Client: The target is 2-dehydro-3-deoxyphosphogluconate aldolase / (4S)-4-hydroxy-2-oxoglutarate aldolase from Flavobacteriaceae.

Target sequence: MDKHTAVALLKKHPLVPLFYNDDRECCKLWIKSCYDGGVRVVEFTNRGEDALDIFAELHQWSRETCPGLVLGIGTVKDLDTAAAFKAAGAGFIVAPVLDIEVGVYCNAENLLWIPGCATLTEMYHGYRHGAGVVKAFPVHTLGGPDFIKSVLAPCPELRIMVSGGVEATRESYDDYIKAGAFCVGTGSSLFSVTGNKSASPEQIRKRCETILSDIS

Starting nanobody, numbered sequentially: QWQLVESGGGLVQAGGSLRLSCTASGRTFSILLFGWYRQTAGNEREWVAYITWSGGTAYADSVKGRFTISRDNAKNTVYLQMNSLKPEDTAVYYCAAYGVPEDITDYGVVEPSWGQGTPVTVSS

Computed backbone of the complex, before any changes:
Amino acid sequence: MDKHTAVALLKKHPLVPLFYNDDRECCKLWIKSCYDGGVRVVEFTNRGEDALDIFAELHQWSRETCPGLVLGIGTVKDLDTAAAFKAAGAGFIVAPVLDIEVGVYCNAENLLWIPGCATLTEMYHGYRHGAGVVKAFPVHTLGGPDFIKSVLAPCPELRIMVSGGVEATRESYDDYIKAGAFCVGTGSSLFSVTGNKSASPEQIRKRCETILSDIS
Amino acid sequence: QWQLVESGGGLVQAGGSLRLSCTASGRTFSILLFGWYRQTAGNEREWVAYITWSGGTAYADSVKGRFTISRDNAKNTVYLQMNSLKPEDTAVYYCAAYGVPEDITDYGVVEPSWGQGTPVTVSS
Repeated sequence: MDKHTAVALLKKHPLVPLFYNDDRECCKLWIKSCYDGGVRVVEFTNRGEDALDIFAELHQWSRETCPGLVLGIGTVKDLDTAAAFKAAGAGFIVAPVLDIEVGVYCNAENLLWIPGCATLTEMYHGYRHGAGVVKAFPVHTLGGPDFIKSVLAPCPELRIMVSGGVEATRESYDDYIKAGAFCVGTGSSLFSVTGNKSASPEQIRKRCETILSDIS
Repeated sequence: QWQLVESGGGLVQAGGSLRLSCTASGRTFSILLFGWYRQTAGNEREWVAYITWSGGTAYADSVKGRFTISRDNAKNTVYLQMNSLKPEDTAVYYCAAYGVPEDITDYGVVEPSWGQGTPVTVSS
């Protein structure tokens, strides 16, 4: 998937669930539940030994089961890892840090690169090196929606994905969108319930539906 | 702007080896990524390998384990060592250099500078 198409999809589908799970069947249930709730962009993460093999299986499975879904990969730290996940079908690359060499690889491959940033200087540096979207992480400790509004005031050209402590609620989503966030990443708040237990497929679907409802 | 000159192509039998070289001139301190690509008649250029300024590498699956990209920063030269060559490796090989965009763009597409190519033929 080329960068231009990936940016357009994020604009159209700005709720981006993100997770890692080493249970392949759980991954499929979570993606399908998000998809049935209206999600079209998901970030899997490179946080386990089997992440590449699981990602490849999820990508292949999702082409049949979730038509139009784009699966990206997060926690990409080097060129070889980015190349491996691109070959496995990754629609975009999310890095936890701003590494310009990962960025130049992604740009050379016309692949959307989303570097993790905690400051306006990092965001602008990524932007100048061809980041189509920059990730504000962990946004809840950086000042939440006020941080987003503040960095966009001098640099309105930035496209910012927010993640890190983002509640999977309509109110939180709307607060970030109103602040100017390009898209909203949400992880454990979407997939968990009280007591560190997984949410059911129906709970996940309903959370996504509520966030994406047309009442806005 | 960079000027890129490839060398080292030629005819080799299957199972053989070749070493390609690409020497850059101009503002070479601004090159962030070197690449090797190859092209057969009637097809688009196919990516082969990349190397960053700091030495990070990546390879296309079709060449992994057989080809090695390396660089000599003092000579502004990148190399492609090609071992265990197959007839399918027959192509014109191109060196590419990528840097910071001259203009900032929203999507940051970086057009490379290309060499003129060096032909490689692998006979069966």

Consultant: All structures and outcomes discussed here are computed, not measured.

Client: What does the first step, S54D+G108A, do?

Consultant: It is predicted to destabilize the complex greatly, leaving no reliable pose. In the starting binder, S54 in CDR2 hydrogen-bonds to target E101, and G108 in CDR3 makes a backbone hydrogen bond to target K3. Aspartate may repel the glutamate, and alanine may restrict the loop.

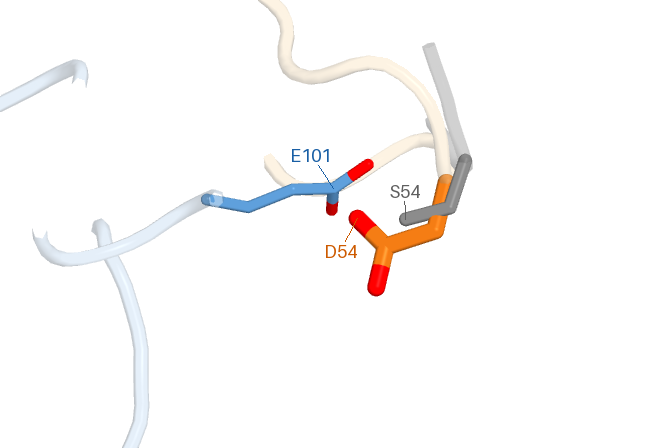
S54D overlaid on the earlier pose, with the old side chain gray, the new one orange and target E101 blue. These views use one predicted model apiece and draw its polar contacts as dashes; some don't hold up in repeat predictions, and the text doesn't count them.

Client: And S54D+A58S+Y98F?

Consultant: Again the complex is predicted to be far less stable, and its geometry is uncertain. Originally, A58 in CDR2 rests on target L79, and Y98 in CDR3 on target A108. Aspartate beside target E101 is the common suspect in both steps, though it is not isolated.

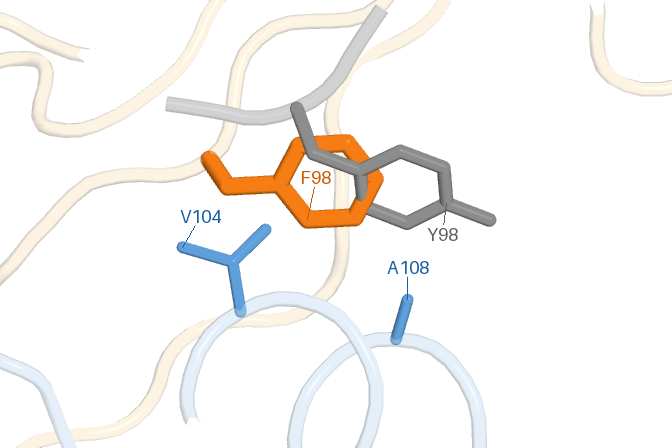
Y98F beside target V104 and A108.

Client: What about L33I+Y50F?

Consultant: This pair is predicted to destabilize the complex severely, with no dependable placement of the binder. L33 in CDR1 ordinarily touches target V104, while Y50 in CDR2 lies against target Y105 and hydrogen-bonds to E109. Phenylalanine lacks the hydroxyl for that bond, and isoleucine branches closer to the backbone; either could matter.

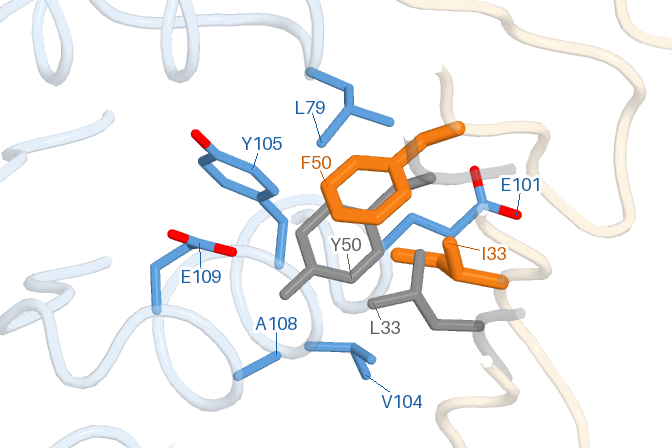
Y50F and L33I near target V104, Y105 and E109.

Client: How does L32W+T57F fare?

Consultant: A large destabilization is predicted. L32 in CDR1 sits against target V104, and T57 in CDR2 only grazes target L79 and D80. The aromatic replacements may be too bulky, but there is no trustworthy pose to show a clash.

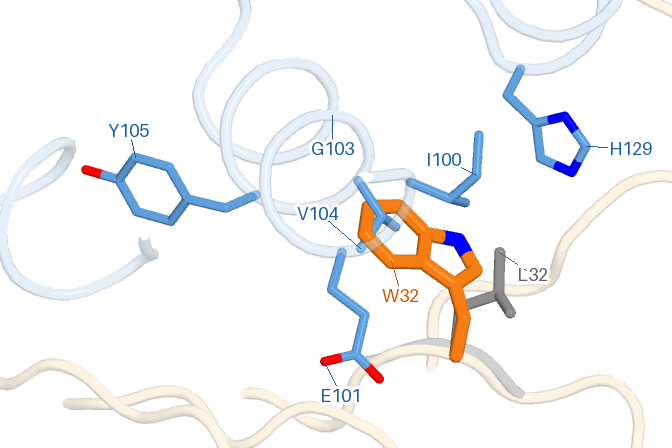
L32W overlaid on the earlier pose, near target E101, V104 and H129.

Client: What happens with Y50R+T52M+D106L?

Consultant: These changes are predicted to destabilize the complex sharply, and no clear pose emerges. They replace the side chains behind Y50's hydrogen bond to target E109, T52's hydrogen bond from CDR2 to target E101, and D106's salt bridge from CDR3 to target R159. Methionine and leucine cannot supply the same polar chemistry.

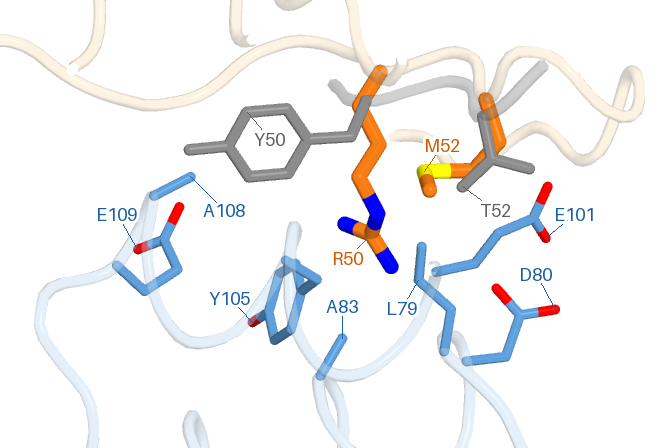
Y50R and T52M with target L79, E101, Y105 and E109.

Client: And T52K+A58K+Y107D?

Consultant: Predicted stability falls steeply, with no credible pose. Binder T52 and A58 both touch target L79, while Y107 in CDR3 lies against target K3, H4, V7 and R159. Charged groups are probably costly to bury at these sites.

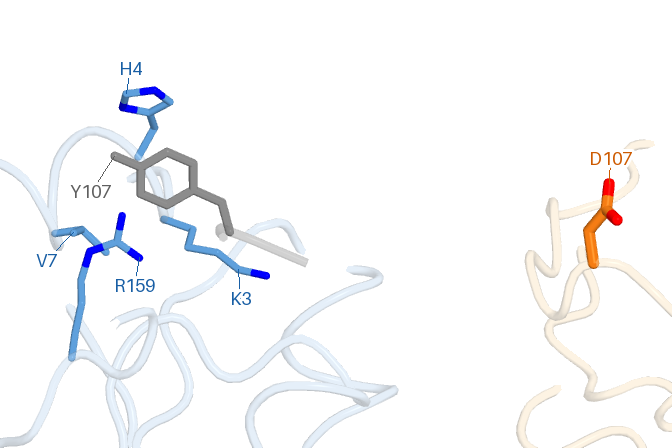
Y107D overlaid on the earlier pose, with target K3, H4, V7 and R159.

Client: What comes of Y50F+S54A+G108R?

Consultant: It is predicted to destabilize the complex heavily, so the starting design remains the running best. The hydroxyls facing target E109 and E101 disappear, and arginine arrives near the positive target K3. With the pose unresolved, these are only plausible causes.

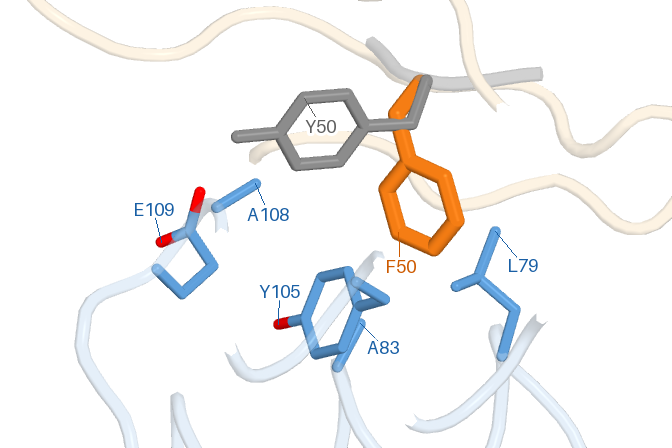
Y50F overlaid on the earlier pose, near target Y105 and E109.

Client: How about T52S+Y98F+Y107W?

Consultant: This step is predicted to stabilize the complex and becomes the running best. S52 keeps the hydrogen bond to target E101 but leaves L79, and F98 still rests on target A108. W107 retains the backbone bond to target K3 while its packing shifts to G130. Binder P101 in CDR3 gains contact with target H129, and D106 loses its salt bridge, which therefore seems dispensable. No single change can take the credit.

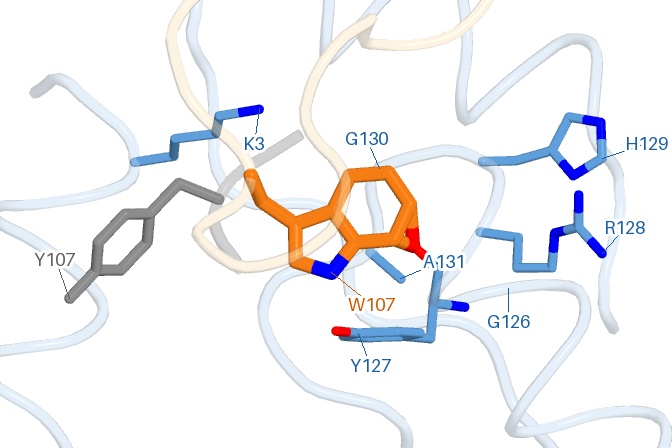
Y107W beside target K3, H129 and G130.

Client: From that design, what does S52K+W107S do?

Consultant: It is predicted to destabilize the complex greatly, leaving no convincing pose. Lysine could attract target E101 but may be too long to replace serine there. At binder position 107, serine gives up the ring that covers target G130.

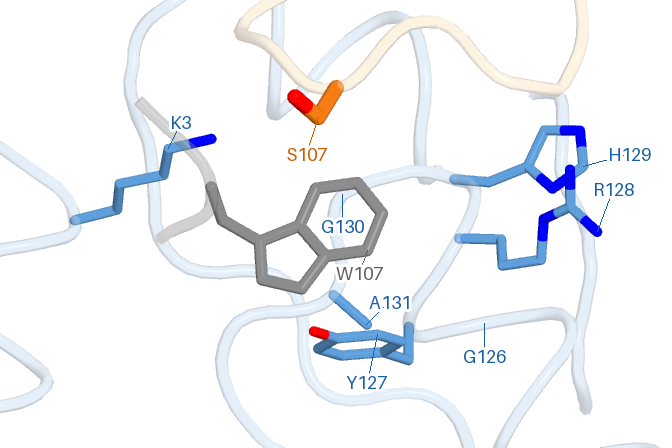
W107S overlaid on the earlier pose, near target K3 and G130.

Client: And S52H+W107R?

Consultant: Here too the modelled complex is strongly destabilized and its arrangement unclear. Histidine may crowd the serine's place beside target E101, while arginine swaps a broad ring for a flexible, positive side chain near target K3.

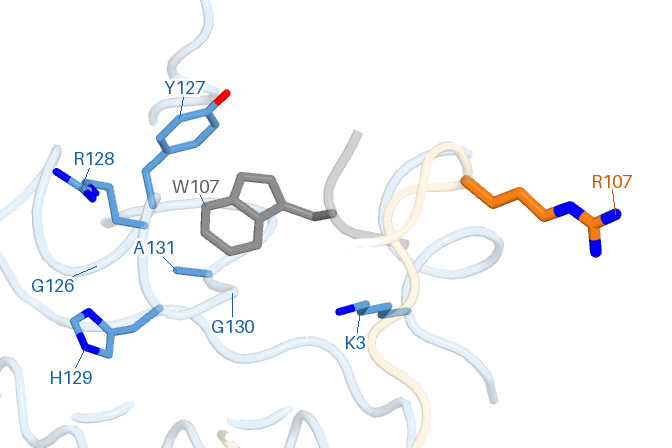
W107R overlaid on the earlier pose, near target K3, R128 and G130.

Client: What is the result of Y50F+P101K+W107P?

Consultant: The combination is predicted to destabilize the complex. F50 keeps its packing but loses the hydrogen bond to target E109, K101 lets go of target H129, and P107 touches target Y127 instead of K3 and G130. Binder G108 and V110 also lose their holds on target K3 and N107. A new backbone bond from binder W53 to target E101 apparently cannot compensate.

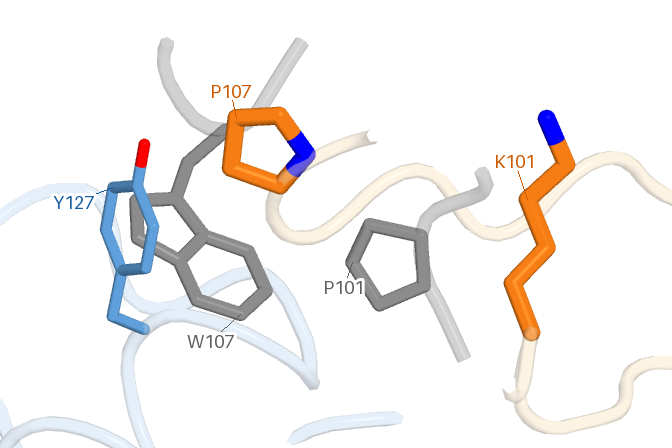
W107P and P101K near target Y127, with the old binder overlaid on the new pose.

Client: What about L33M+I104Q?

Consultant: The prediction is a much less stable complex. M33 keeps target V104 and adds Y105. In CDR3, I104 lies against target Y127 and R128, whereas Q104 merely brushes R128, and binder P101 loses target H129. These modest shifts do not explain so large a drop.

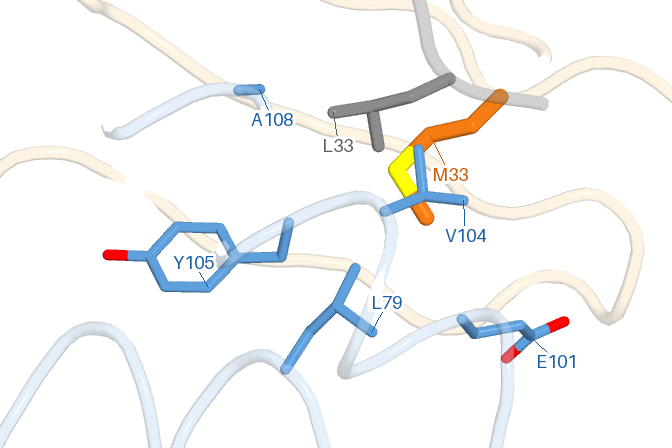
L33M beside target V104 and Y105.

Client: How does L32I+V110I turn out?

Consultant: Together they are predicted to stabilize the complex, and both carry forward. I32 keeps target V104 and also reaches E101, while I110 in CDR3 touches target N107 as valine does. Binder P101 loses target H129 nonetheless. A closer fit of similar hydrophobic side chains may account for the gain.

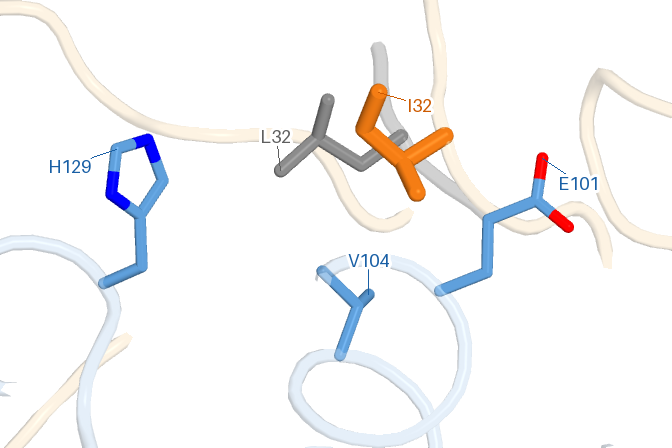
L32I with target E101, V104 and H129.

Client: And V100L+I104G?

Consultant: This CDR3 pair is predicted to stabilize the complex further, giving a new running best. L100 maintains contact with target H129, while G104 gives up packing against target R128. Binder P101 regains H129, and binder V109 meets target N110. Glycine may let the loop settle differently, or leucine may fit better. Evidently the model does not require a large side chain at binder position 104.

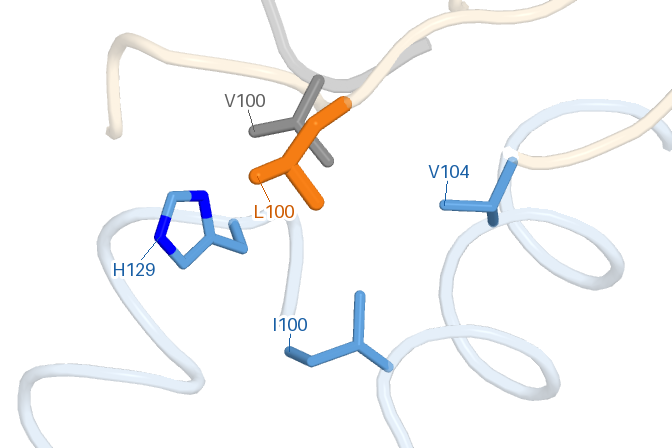
V100L near target I100, V104 and H129.

Client: What does A58I+E102L do?

Consultant: It is predicted to destabilize the complex. I58 trades target L79 for D80, A83 and Y105, bringing a hydrophobic group against an aspartate. In CDR3, E102 skims target R128 and H129, whereas L102 has no lasting partner. Binder V109 and I110 lose target N110 and V104, suggesting that the loop shifts.

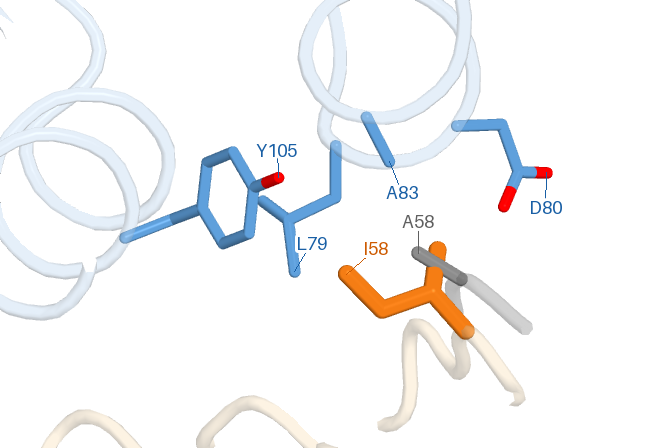
A58I among target L79, D80, A83 and Y105.

Client: What about F98I+P101N?

Consultant: The complex comes out less stable in the prediction. I98 keeps target A108 and adds V104, which binder I110 loses. N101 retains neither proline's packing nor its backbone hydrogen bond with target H129. Proline's rigidity may hold that stretch of loop in place.

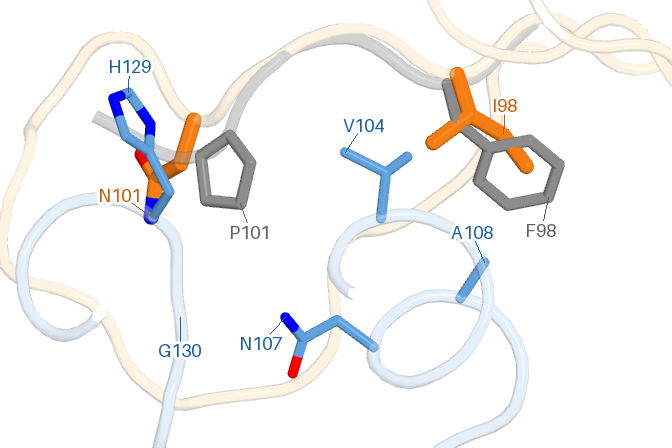
P101N and F98I near target V104, A108 and H129.

Client: And P101D+W107F?

Consultant: Destabilization is predicted for this pair too. D101 loses target H129. In the running best, W107 spans target K3, H4, V7, G130, G132 and R159, but F107 rests only on R128. The backbone bonds to target K3 vanish, along with some packing by binder V109 and I110. The smaller ring may anchor CDR3 less well, though losing proline could also move it.

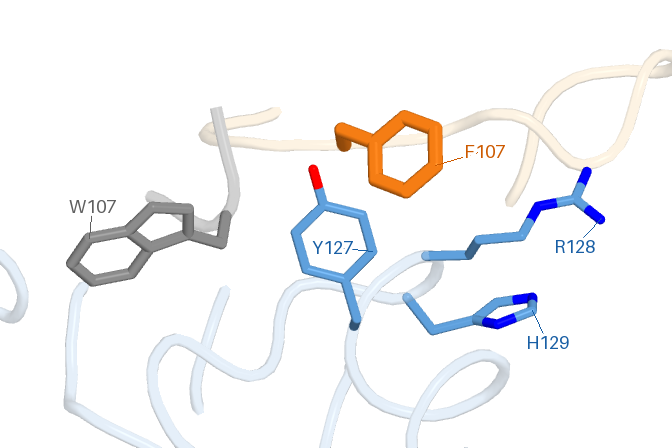
W107F near target Y127, R128 and H129, with the old binder overlaid on the new pose.

Client: How does S52H+I110N fare?

Consultant: It is predicted to destabilize the complex greatly, and no reliable pose remains. Histidine again replaces the small hydrogen-bonding partner of target E101, while asparagine puts a polar group where I110 meets target V104 and N107. Either could be responsible.

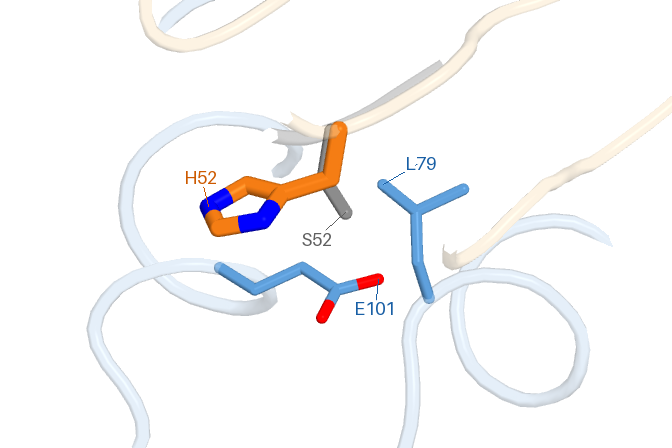
S52H beside target L79 and E101.

Client: Which design is best overall?

Consultant: The one carrying L32I+T52S+Y98F+V100L+I104G+Y107W+V110I. It is predicted to form a far more stable complex than the starting design, with a confidently modelled interface.

Its sequence: QWQLVESGGGLVQAGGSLRLSCTASGRTFSIILFGWYRQTAGNEREWVAYISWSGGTAYADSVKGRFTISRDNAKNTVYLQMNSLKPEDTAVYYCAAFGLPEDGTDWGVIEPSWGQGTPVTVSS

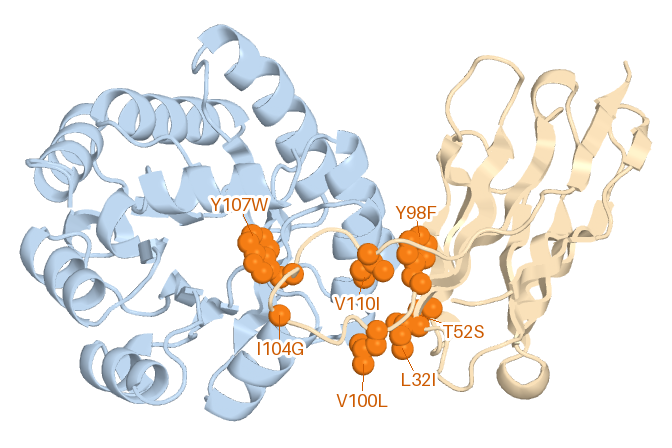
The whole final complex, with the target pale blue, the binder pale orange and side chains that differ from the start as orange spheres.

Client: What does this target want from a binder?

Consultant: The predictions favor hydroxyls in CDR2 facing the target's glutamates: Y50 for E109, and small residues, S52 and S54, for E101. Beside them, hydrophobic binder residues I32, L33, F98 and I110 cover the target helix around V104 and A108, while the compact A58 meets target L79.

In CDR3, they favor L100 and P101 against target H129, and a broad aromatic at 107, with tryptophan in the best design, between the target's N-terminal helix and its G130 loop. Binder W107 and G108 add backbone bonds to target K3, and glycine is accepted at binder position 104.

The predictions disfavor designs that remove the hydroxyl at binder position 50 or 54, enlarge 52, 58 or 108, replace P101, or put a smaller or charged residue at 107. Because every step combines changes, these preferences are inferences, firmest where several variants agree.